User: The target is a KANL3/Tex30 alpha/beta hydrolase-like domain-containing protein from unclassified Chloroflexota, possibly just one domain of it.

Target sequence: MVGGHSYGGRVASLSAAGAGTNAHGPGRAYAGLVCLSYPLHRPGAPETAVARTAHWPGIACPALLLSGTSDPFARIELLEGAMPLLPGGRLVTYPRLGHTLKPVMADALDRVAAFLAELDAAGMT

Starting nanobody: QVQLQESGGGLVQAGGSLRLSCAASEHTSSIAAFGWFRQAPGKEREFVAAINWSSGITYYADSVKGRFTISRDNAKRTQYLQMSSLKPEDTAVYYCAAMIRRRRRDYYETEQYWGQGTQVTVSS

Predicted structure:
């Protein structure tokens, strides 16, 4: 299980893509990936989303992304449009929230807990 | 329930071209994106291409970049994959995928839907 908020979530996603190759070395497939407020692109530079998702097709584990619809690091239409790159991906978005999910953290953690329970029931953990 | 209808597969010689299409059957305005995946026998399903529905931004796997082009027709709720310079290694079942946004009480959730697949066979 790997994950994080913002940059930490992006780093976790790169690790999950590397583990999915299973080439040589200790790579262990993760049971799942959780990213809160994935920094899809730089504010004002939506084209940077292509580079920041280039590794997504290599992520073999189930993934849950949670984001605000007003996040300047992840324009909602671009984030939704990039989800096909993530074959096991699910996306939850919260209206009118920016880069932090603090106002909805209780609900977001409930969604994360449900996701983890699904992974456990499937024998992934 | 969203249903996806692929068409355009078939047998073609190496160097040839095919155009795949995939239409969404429901009238919802909730399509966030379309994509294509493929799976050859005995191999894992691999990403091919994706297109953002509203902006038209595209993504391609390195193995098809420069040879395949994904596009969409908003009025027909249809996506297309133009495949050119086909190689025997492109032989696979090609699956249409759609990301559908759904409203929940206080959040939105995307769901991924898959077509039944269409066979593409590239002979040498």
């Amino acid at each position: 299980m790997v994950g994080g908020h913002s940059y930490g979530g992006r780093v976790a996603s790169l690790s999950a893509a590397g583990a999915g190759t299973n080439a040589h070395g200790p790579g262990r497939a993760y049971a799942g990936l959780v990213c809160l407020s994935y920094p899809l692109h730089r504010p004002g530079a939506p084209e940077t989303a292509v580079a920041r998702t280039a590794h997504w097709p290599g992520i073999a584990c189930p993934a849950l992304l949670l984001s605000g619809t007003s996040d300047p690091f992840a324009r909602i239409e671009l984030l939704e449009g990039a989800m096909p790159l993530l074959p096991g991906g699910r996306l939850v978005t919260y209206p009118r929230l920016g880069h932090t999910l603090k106002p909805v953290m209780a609900d977001a953690l409930d969604r994360v807990a449900a996701f983890l329970a699904e992974l456990d029931a499937a024998g992934m953990t | 329930q969203v249903q996806l209808q692929e068409s355009g597969g078939g047998l073609v010689q190496a160097g040839g071209s095919l155009r795949l299409s995939c239409a969404a059957s429901e009238h919802t305005s909730s399509i966030a994106a379309f994509g294509w995946f493929r799976q050859a026998p005995g191999k894992e399903r691999e990403f091919v291409a994706a297109i953002n529905w509203s902006s038209g931004i595209t993504y391609y796997a390195d193995s098809v970049k420069g040879r395949f082009t994904i596009s969409r027709d908003n009025a027909k709720r249809t996506q297309y994959l133009q495949m050119s310079s086909l190689k025997p290694e492109d032989t696979a079942v090609y699956y249409c995928a759609a990301m559908i946004r759904r409203r929940r009480r206080d959040y939105y959730e995307t769901e991924q839907y898959w077509g039944q697949g269409t066979q593409v066979t590239v002979s040498s």

Where does this binder sit?

Advisor: It covers a helical stretch of the target around Glu77 to Leu85, the loop at Pro87, and the strand from Gly89 to Tyr94. CDR1, CDR2 and framework residues lie over the helical part, while CDR3 pairs with the strand through backbone hydrogen bonds. Numbering is sequential along each chain, with no antibody scheme. All structures and binding changes here are computed by a model, not measured.

User: What does the mutation A33M do in the binder's CDR1?

Advisor: Predicted affinity is about the same. Binder Ala33 rests against target Gly81 and Pro84, whereas the longer methionine meets target Glu77 in a shifted pose. Contacts are both made and broken elsewhere, and perhaps they balance. The starting sequence remains the working design.

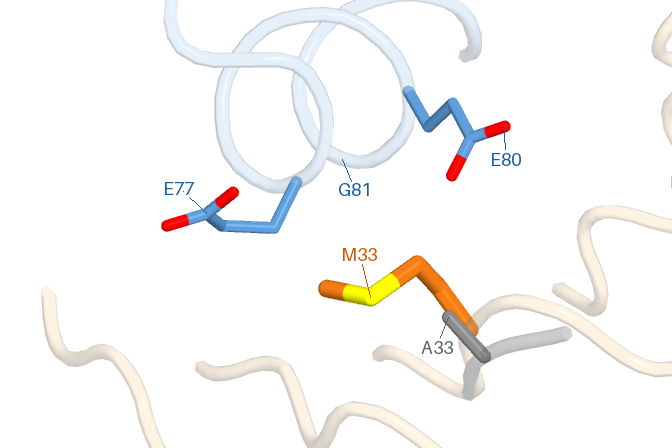
A33M near target Glu77, Glu80 and Gly81, with the old binder overlaid on the new pose, the old side chain gray, the new orange and the target blue. Here and below, any dashes link polar atoms that lie close in one sampled model; the text follows the consensus of the predictions, so the two can differ.

User: What about E111R, in CDR3?

Advisor: It is predicted to strengthen binding. Binder Glu111 has no lasting contact, but arginine forms a salt bridge with target Glu118 and lies against target Arg90. Those gains seem to outweigh having like charges close together. This mutant becomes the working design.

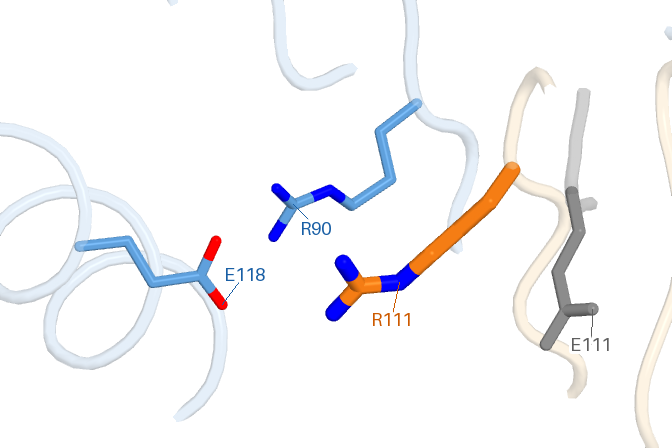
E111R with target Arg90 and Glu118.

User: And T110R, next door?

Advisor: Predicted affinity is much lower. The arginine preserves binder Thr110's backbone hydrogen bond to target Leu91, adding a salt bridge to target Glu80 and a hydrogen bond to target Thr93. However, binder Met99 comes away from target Pro84, and binder Tyr108 from target Pro95. Accommodating the long side chain may cost more than its polar contacts return, so threonine stays.

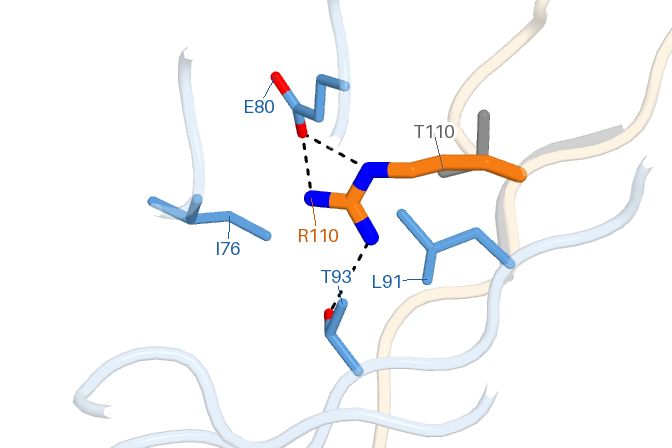
T110R with target Ile76, Glu80, Leu91 and Thr93.

User: How does R111W fare?

Advisor: The modelled interaction gets far weaker. Tryptophan cannot replace binder Arg111's salt bridge to target Glu118, and its rigid ring may fit poorly beside target Arg90. The mutant cannot be placed reliably, so that explanation is tentative. Arginine is retained.

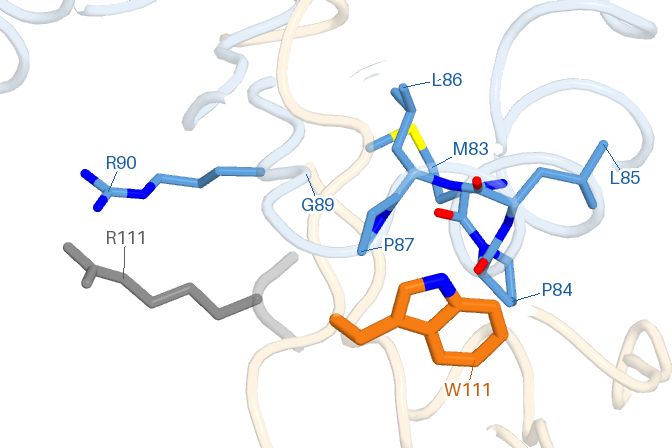
R111W overlaid on the earlier pose, with target Met83 through Pro87, Gly89 and Arg90.

User: What happens with F34M/G35Y/E109Y?

Advisor: Together they are predicted to weaken binding sharply. In the working design, CDR1's Phe34 and Gly35 only graze target Pro84, while CDR3's Glu109 lies against target Arg90. No dependable pose emerges for the mutant, so its contacts are unknown and no single mutation can be blamed. None is kept.

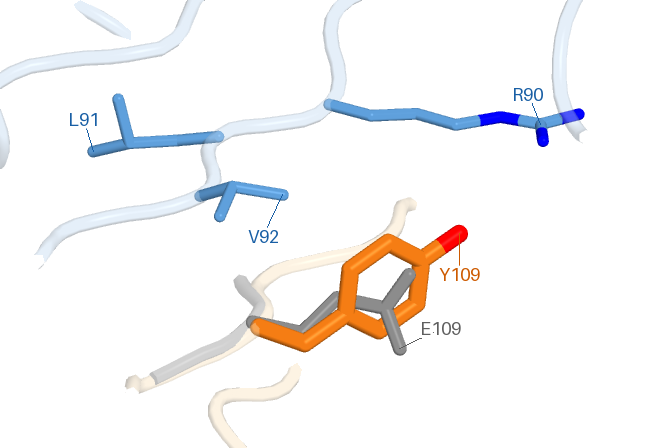
E109Y with target Arg90, Leu91 and Val92.

User: And Y59Q/R101H/Y107H?

Advisor: Predicted affinity is far lower, and the set is dropped. In CDR2, Tyr59 covers target Gly81, Ala82 and Leu85, which glutamine hardly reaches. In CDR3, His101 trades a salt bridge with target Glu80 for a hydrogen bond. Binder His107 still meets target Val92, Tyr94 and Arg111, but loses tyrosine's hydrogen bond to that arginine and its contact with target Asp107. Any of these losses could contribute.

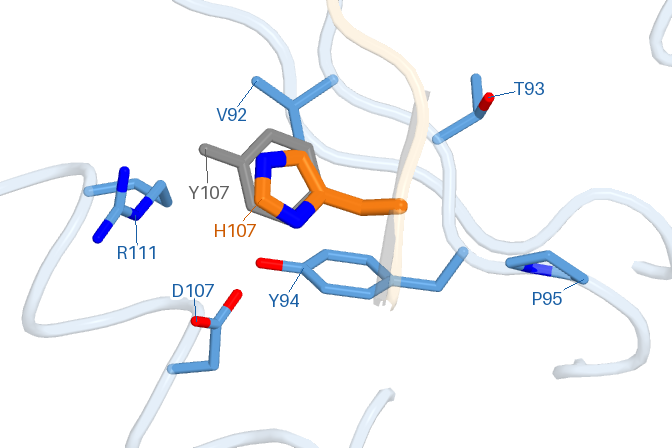
Y107H with target Val92 through Pro95, Asp107 and Arg111.

User: What does Q112G do in CDR3?

Advisor: The modelled interaction is essentially unchanged. Binder Gln112 merely brushes the target around Pro84 and the Pro87 loop, so there is probably little to lose. Glycine just skims target Gly89, while binder Glu109 gains a salt bridge to target Arg90. The working design keeps glutamine.

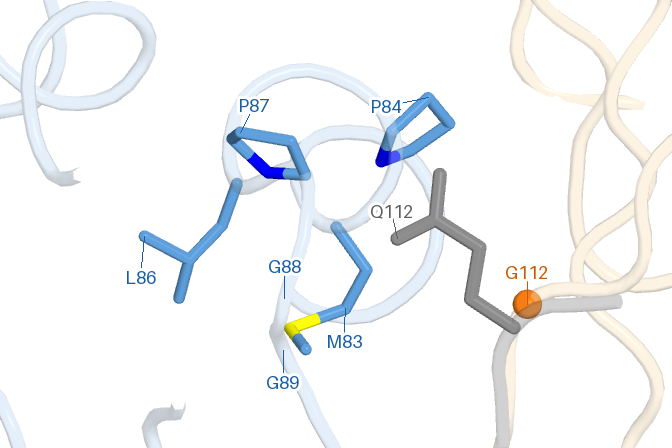
Q112G with target Met83, Pro84 and Leu86 through Gly89.

User: How about Y59F?

Advisor: Predicted affinity holds steady. Phenylalanine covers target Gly81, Ala82 and Leu85 just as tyrosine does, suggesting that this largely nonpolar patch has little use for the hydroxyl. The mutation is not carried forward.

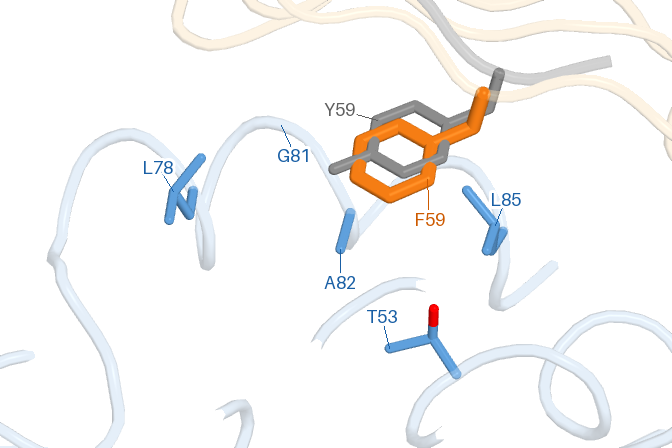
Y59F with target Thr53, Leu78, Gly81, Ala82 and Leu85.

User: And S29F, in CDR1?

Advisor: It is predicted to leave binding much as it is. Neither serine nor phenylalanine makes persistent contact with the target, so the added ring apparently has nothing to bury itself against. Serine stays.

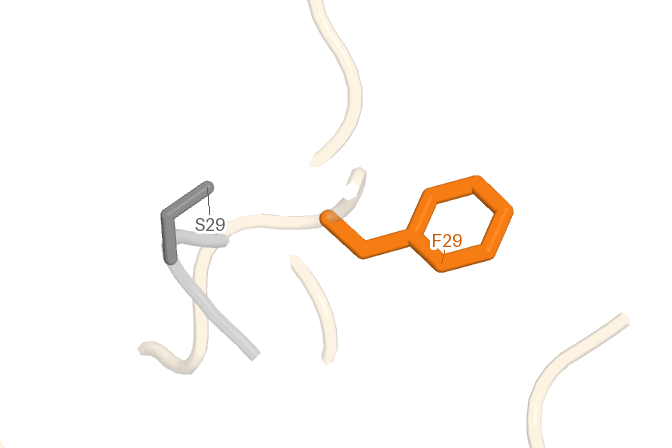
S29F, with the old binder overlaid on the new pose and no target residue near enough to draw.

User: What does Y59A do?

Advisor: This mutation is predicted to diminish binding. Alanine is too short to take over tyrosine's contacts with target Gly81, Ala82 and Leu85, and binder Phe37 also parts from target Pro87. Taken with Y59F, this points to the ring as the useful part. The binder keeps Tyr59.

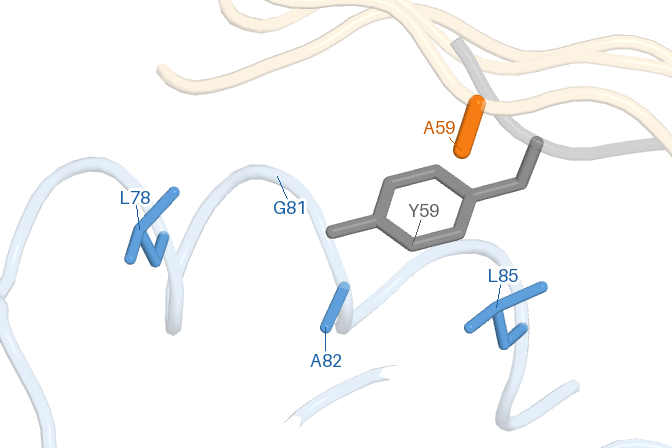
Y59A with target Leu78, Gly81, Ala82 and Leu85.

User: What happens with S55N/D106G/Q112L?

Advisor: Predicted affinity is higher, and this mutant becomes the working design. Binder Leu112 settles against target Pro84 and Pro87, nonpolar rings that glutamine only brushes. Glycine at binder position 106 removes a negative charge close to target Asp107, plausibly easing repulsion. In CDR2, Asn55 grazes target Glu77 and Leu78, where serine has no stable contact. The mutations arrive together, so none can take individual credit.

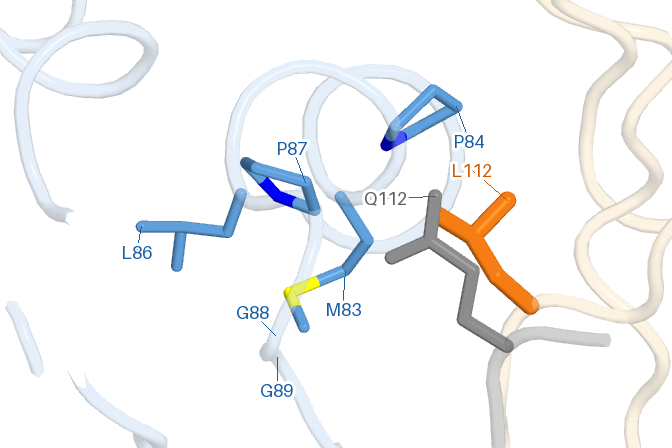
Q112L with target Met83, Pro84 and Leu86 through Gly89.

User: How does E109K fare?

Advisor: It is predicted to weaken binding greatly. Binder Glu109 forms a salt bridge with target Arg90, and lysine would put a positive charge there, with the binder's own Arg111 already nearby. Repulsion is a reasonable inference, though the mutant has no trustworthy pose to confirm it. Glutamate stays.

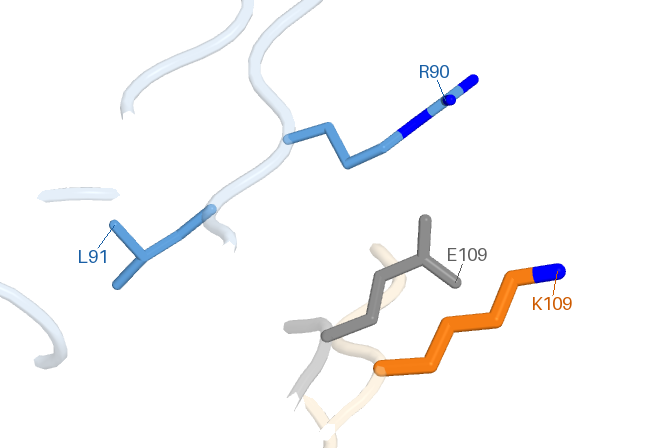
E109K overlaid on the earlier pose, with target Arg90 and Leu91.

User: And F34H/Y107T/L112K?

Advisor: The modelled interaction gets weaker. Binder Thr107 still touches target Tyr94 and hydrogen-bonds to target Arg111, but lacks tyrosine's packing against that arginine and target Val92. Binder Lys112 stays on target Pro84, exchanging leucine's packing on target Pro87 for hydrogen bonds to the loop's backbone. Binder position 34 remains marginal. Reduced nonpolar contact may be responsible, but the effects cannot be separated. The set is discarded.

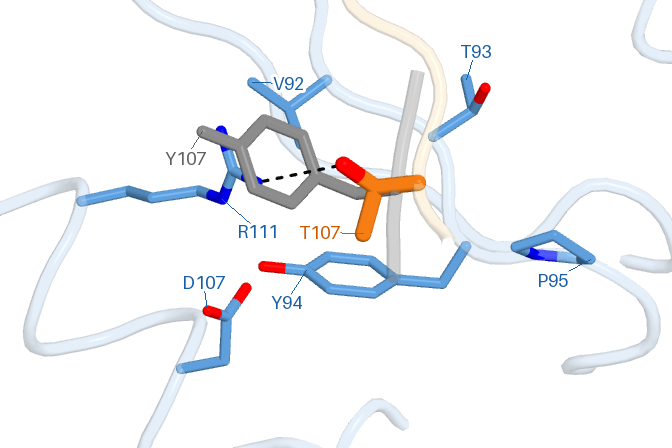
Y107T with target Val92 through Pro95, Asp107 and Arg111.

User: What does M99A do in CDR3?

Advisor: It is predicted to boost binding. Methionine contacts target Met83 and Pro84, and alanine keeps only Pro84. Elsewhere, though, binder Arg101 packs against target Glu80, binder Thr110 gains a hydrogen bond to the same glutamate, and framework Trp114 reaches target Pro87. The smaller side chain may let its neighbours settle closer. The working design takes Ala99.

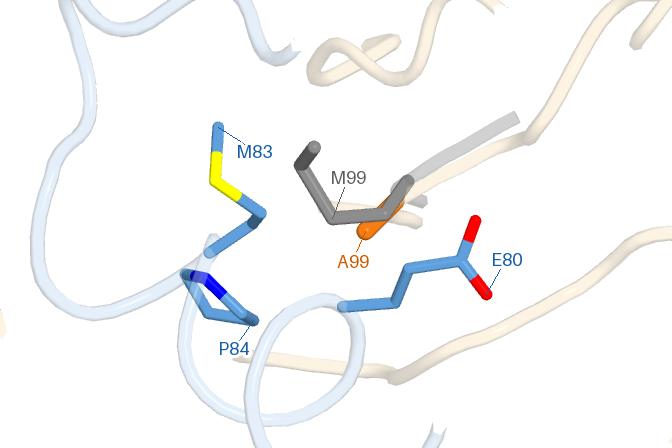
M99A with target Glu80, Met83 and Pro84.

User: What about E109D?

Advisor: Predicted affinity barely moves. The shorter aspartate loses glutamate's salt bridge to target Arg90 and only skims target Leu91, while binder Phe37 regains target Pro84. Considering E109K too, negative charge here may matter more than that particular bridge. The working design is unchanged.

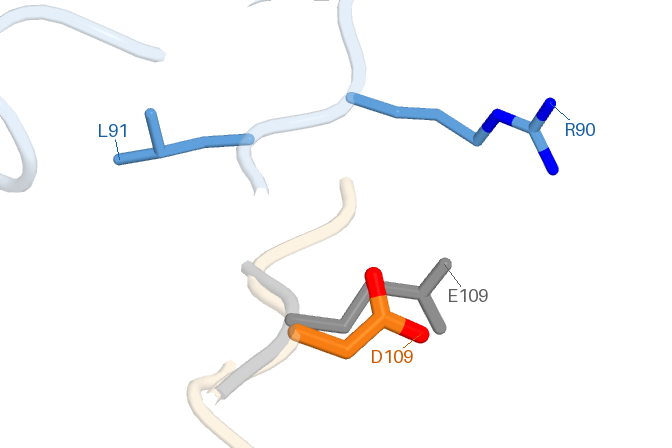
E109D with target Arg90 and Leu91.

User: And Y59W?

Advisor: The modelled interaction is about as strong as before. In the working design, binder Tyr59 now rests only on target Leu85, and tryptophan extends across target Gly81 and Ala82 as well. The patch seems to accept different aromatic rings without rewarding extra size, and tyrosine stays.

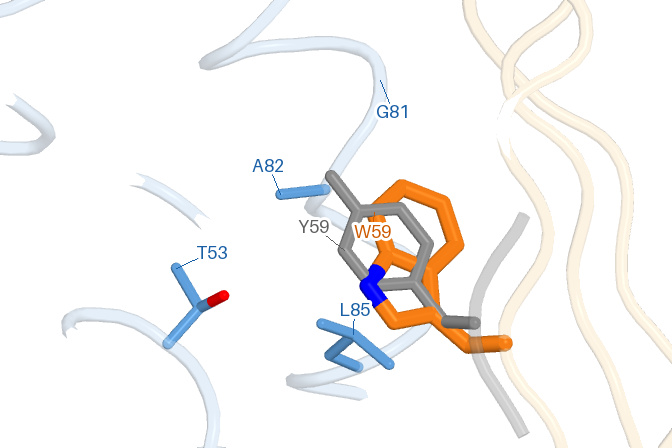
Y59W with target Thr53, Gly81, Ala82 and Leu85.

User: How does Y107F fare?

Advisor: No real change in binding is predicted. Phenylalanine keeps tyrosine's packing against target Val92, Tyr94 and Arg111 while giving up the hydrogen bond to that arginine. The hydroxyl therefore looks dispensable, though the working design retains it.

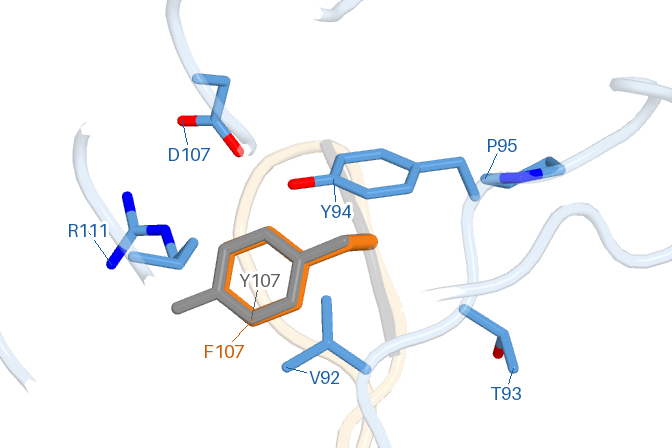
Y107F with target Val92 through Pro95, Asp107 and Arg111.

User: What does R101G do?

Advisor: Predicted affinity stays roughly level. Glycine loses arginine's salt bridge and packing with target Glu80, binder Thr110 loses its hydrogen bond there, and binder Tyr108 leaves target Pro95. Binder Phe37 regains target Pro84, but the contacts do not really explain the tolerance. Arginine is kept.

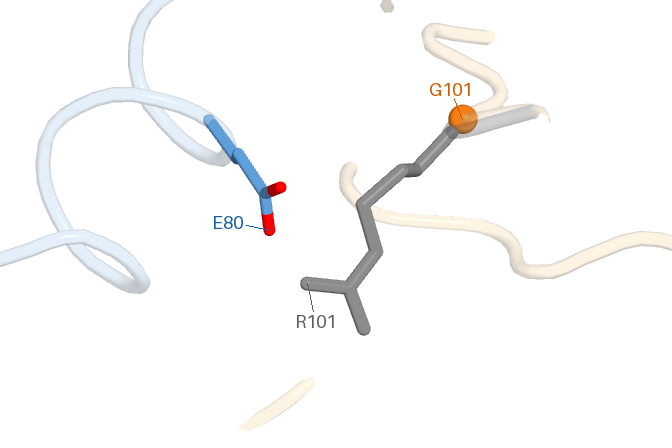
R101G with target Glu80.

User: Which design is best overall?

Advisor: It is the working design carrying S55N/M99A/D106G/E111R/Q112L. Its predicted affinity is much higher than the starting nanobody's, and its interface is modelled with confidence.

Final sequence: QVQLQESGGGLVQAGGSLRLSCAASEHTSSIAAFGWFRQAPGKEREFVAAINWSNGITYYADSVKGRFTISRDNAKRTQYLQMSSLKPEDTAVYYCAAAIRRRRRGYYETRLYWGQGTQVTVSS

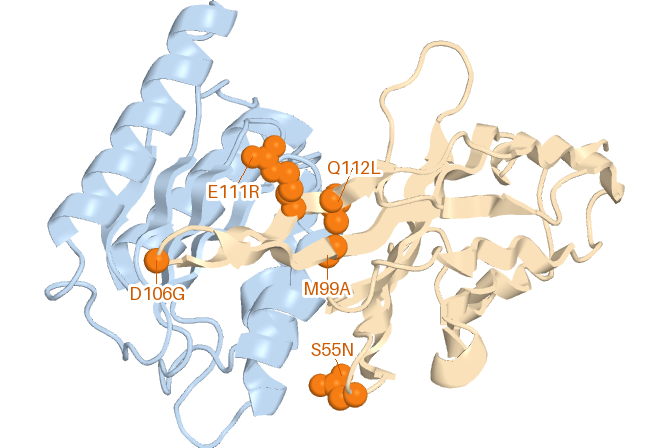
The final complex, with the target pale blue, the binder pale orange and the side chains that differ from the start as orange spheres.

User: So what does this target want from a binder?

Advisor: The predictions favor a CDR3 paired with the target's strand, with backbone hydrogen bonds from binder Tyr108 to target Thr93 and from binder Thr110 to target Leu91. Beside it, they favor nonpolar cover for target Pro84 and Pro87, supplied by binder Ala33, Phe37, Ala50, Ala99, Leu112 and Trp114. Alanine is preferred to methionine at 99, while support for Leu112, like that for Asn55 and Gly106, comes only from combined mutations.

Binder position 59 suits an aromatic ring over target Leu85, and position 107 accepts tyrosine or phenylalanine against target Val92, Tyr94 and Arg111. Near target Arg90, the favored binder residues are an acid at 109 and arginine at 111, although the latter's salt bridge to target Glu118 is not seen in the final complex. The bridge from binder Arg101 to target Glu80 appears optional.

In the binder, the predictions argue against lysine at 109, arginine at 110, tryptophan at 111 and removing the ring at 59. Histidine or threonine at 107 is also suspect, though neither appears on its own. Extra polar contacts are not expected to help if they come at the cost of the surrounding packing.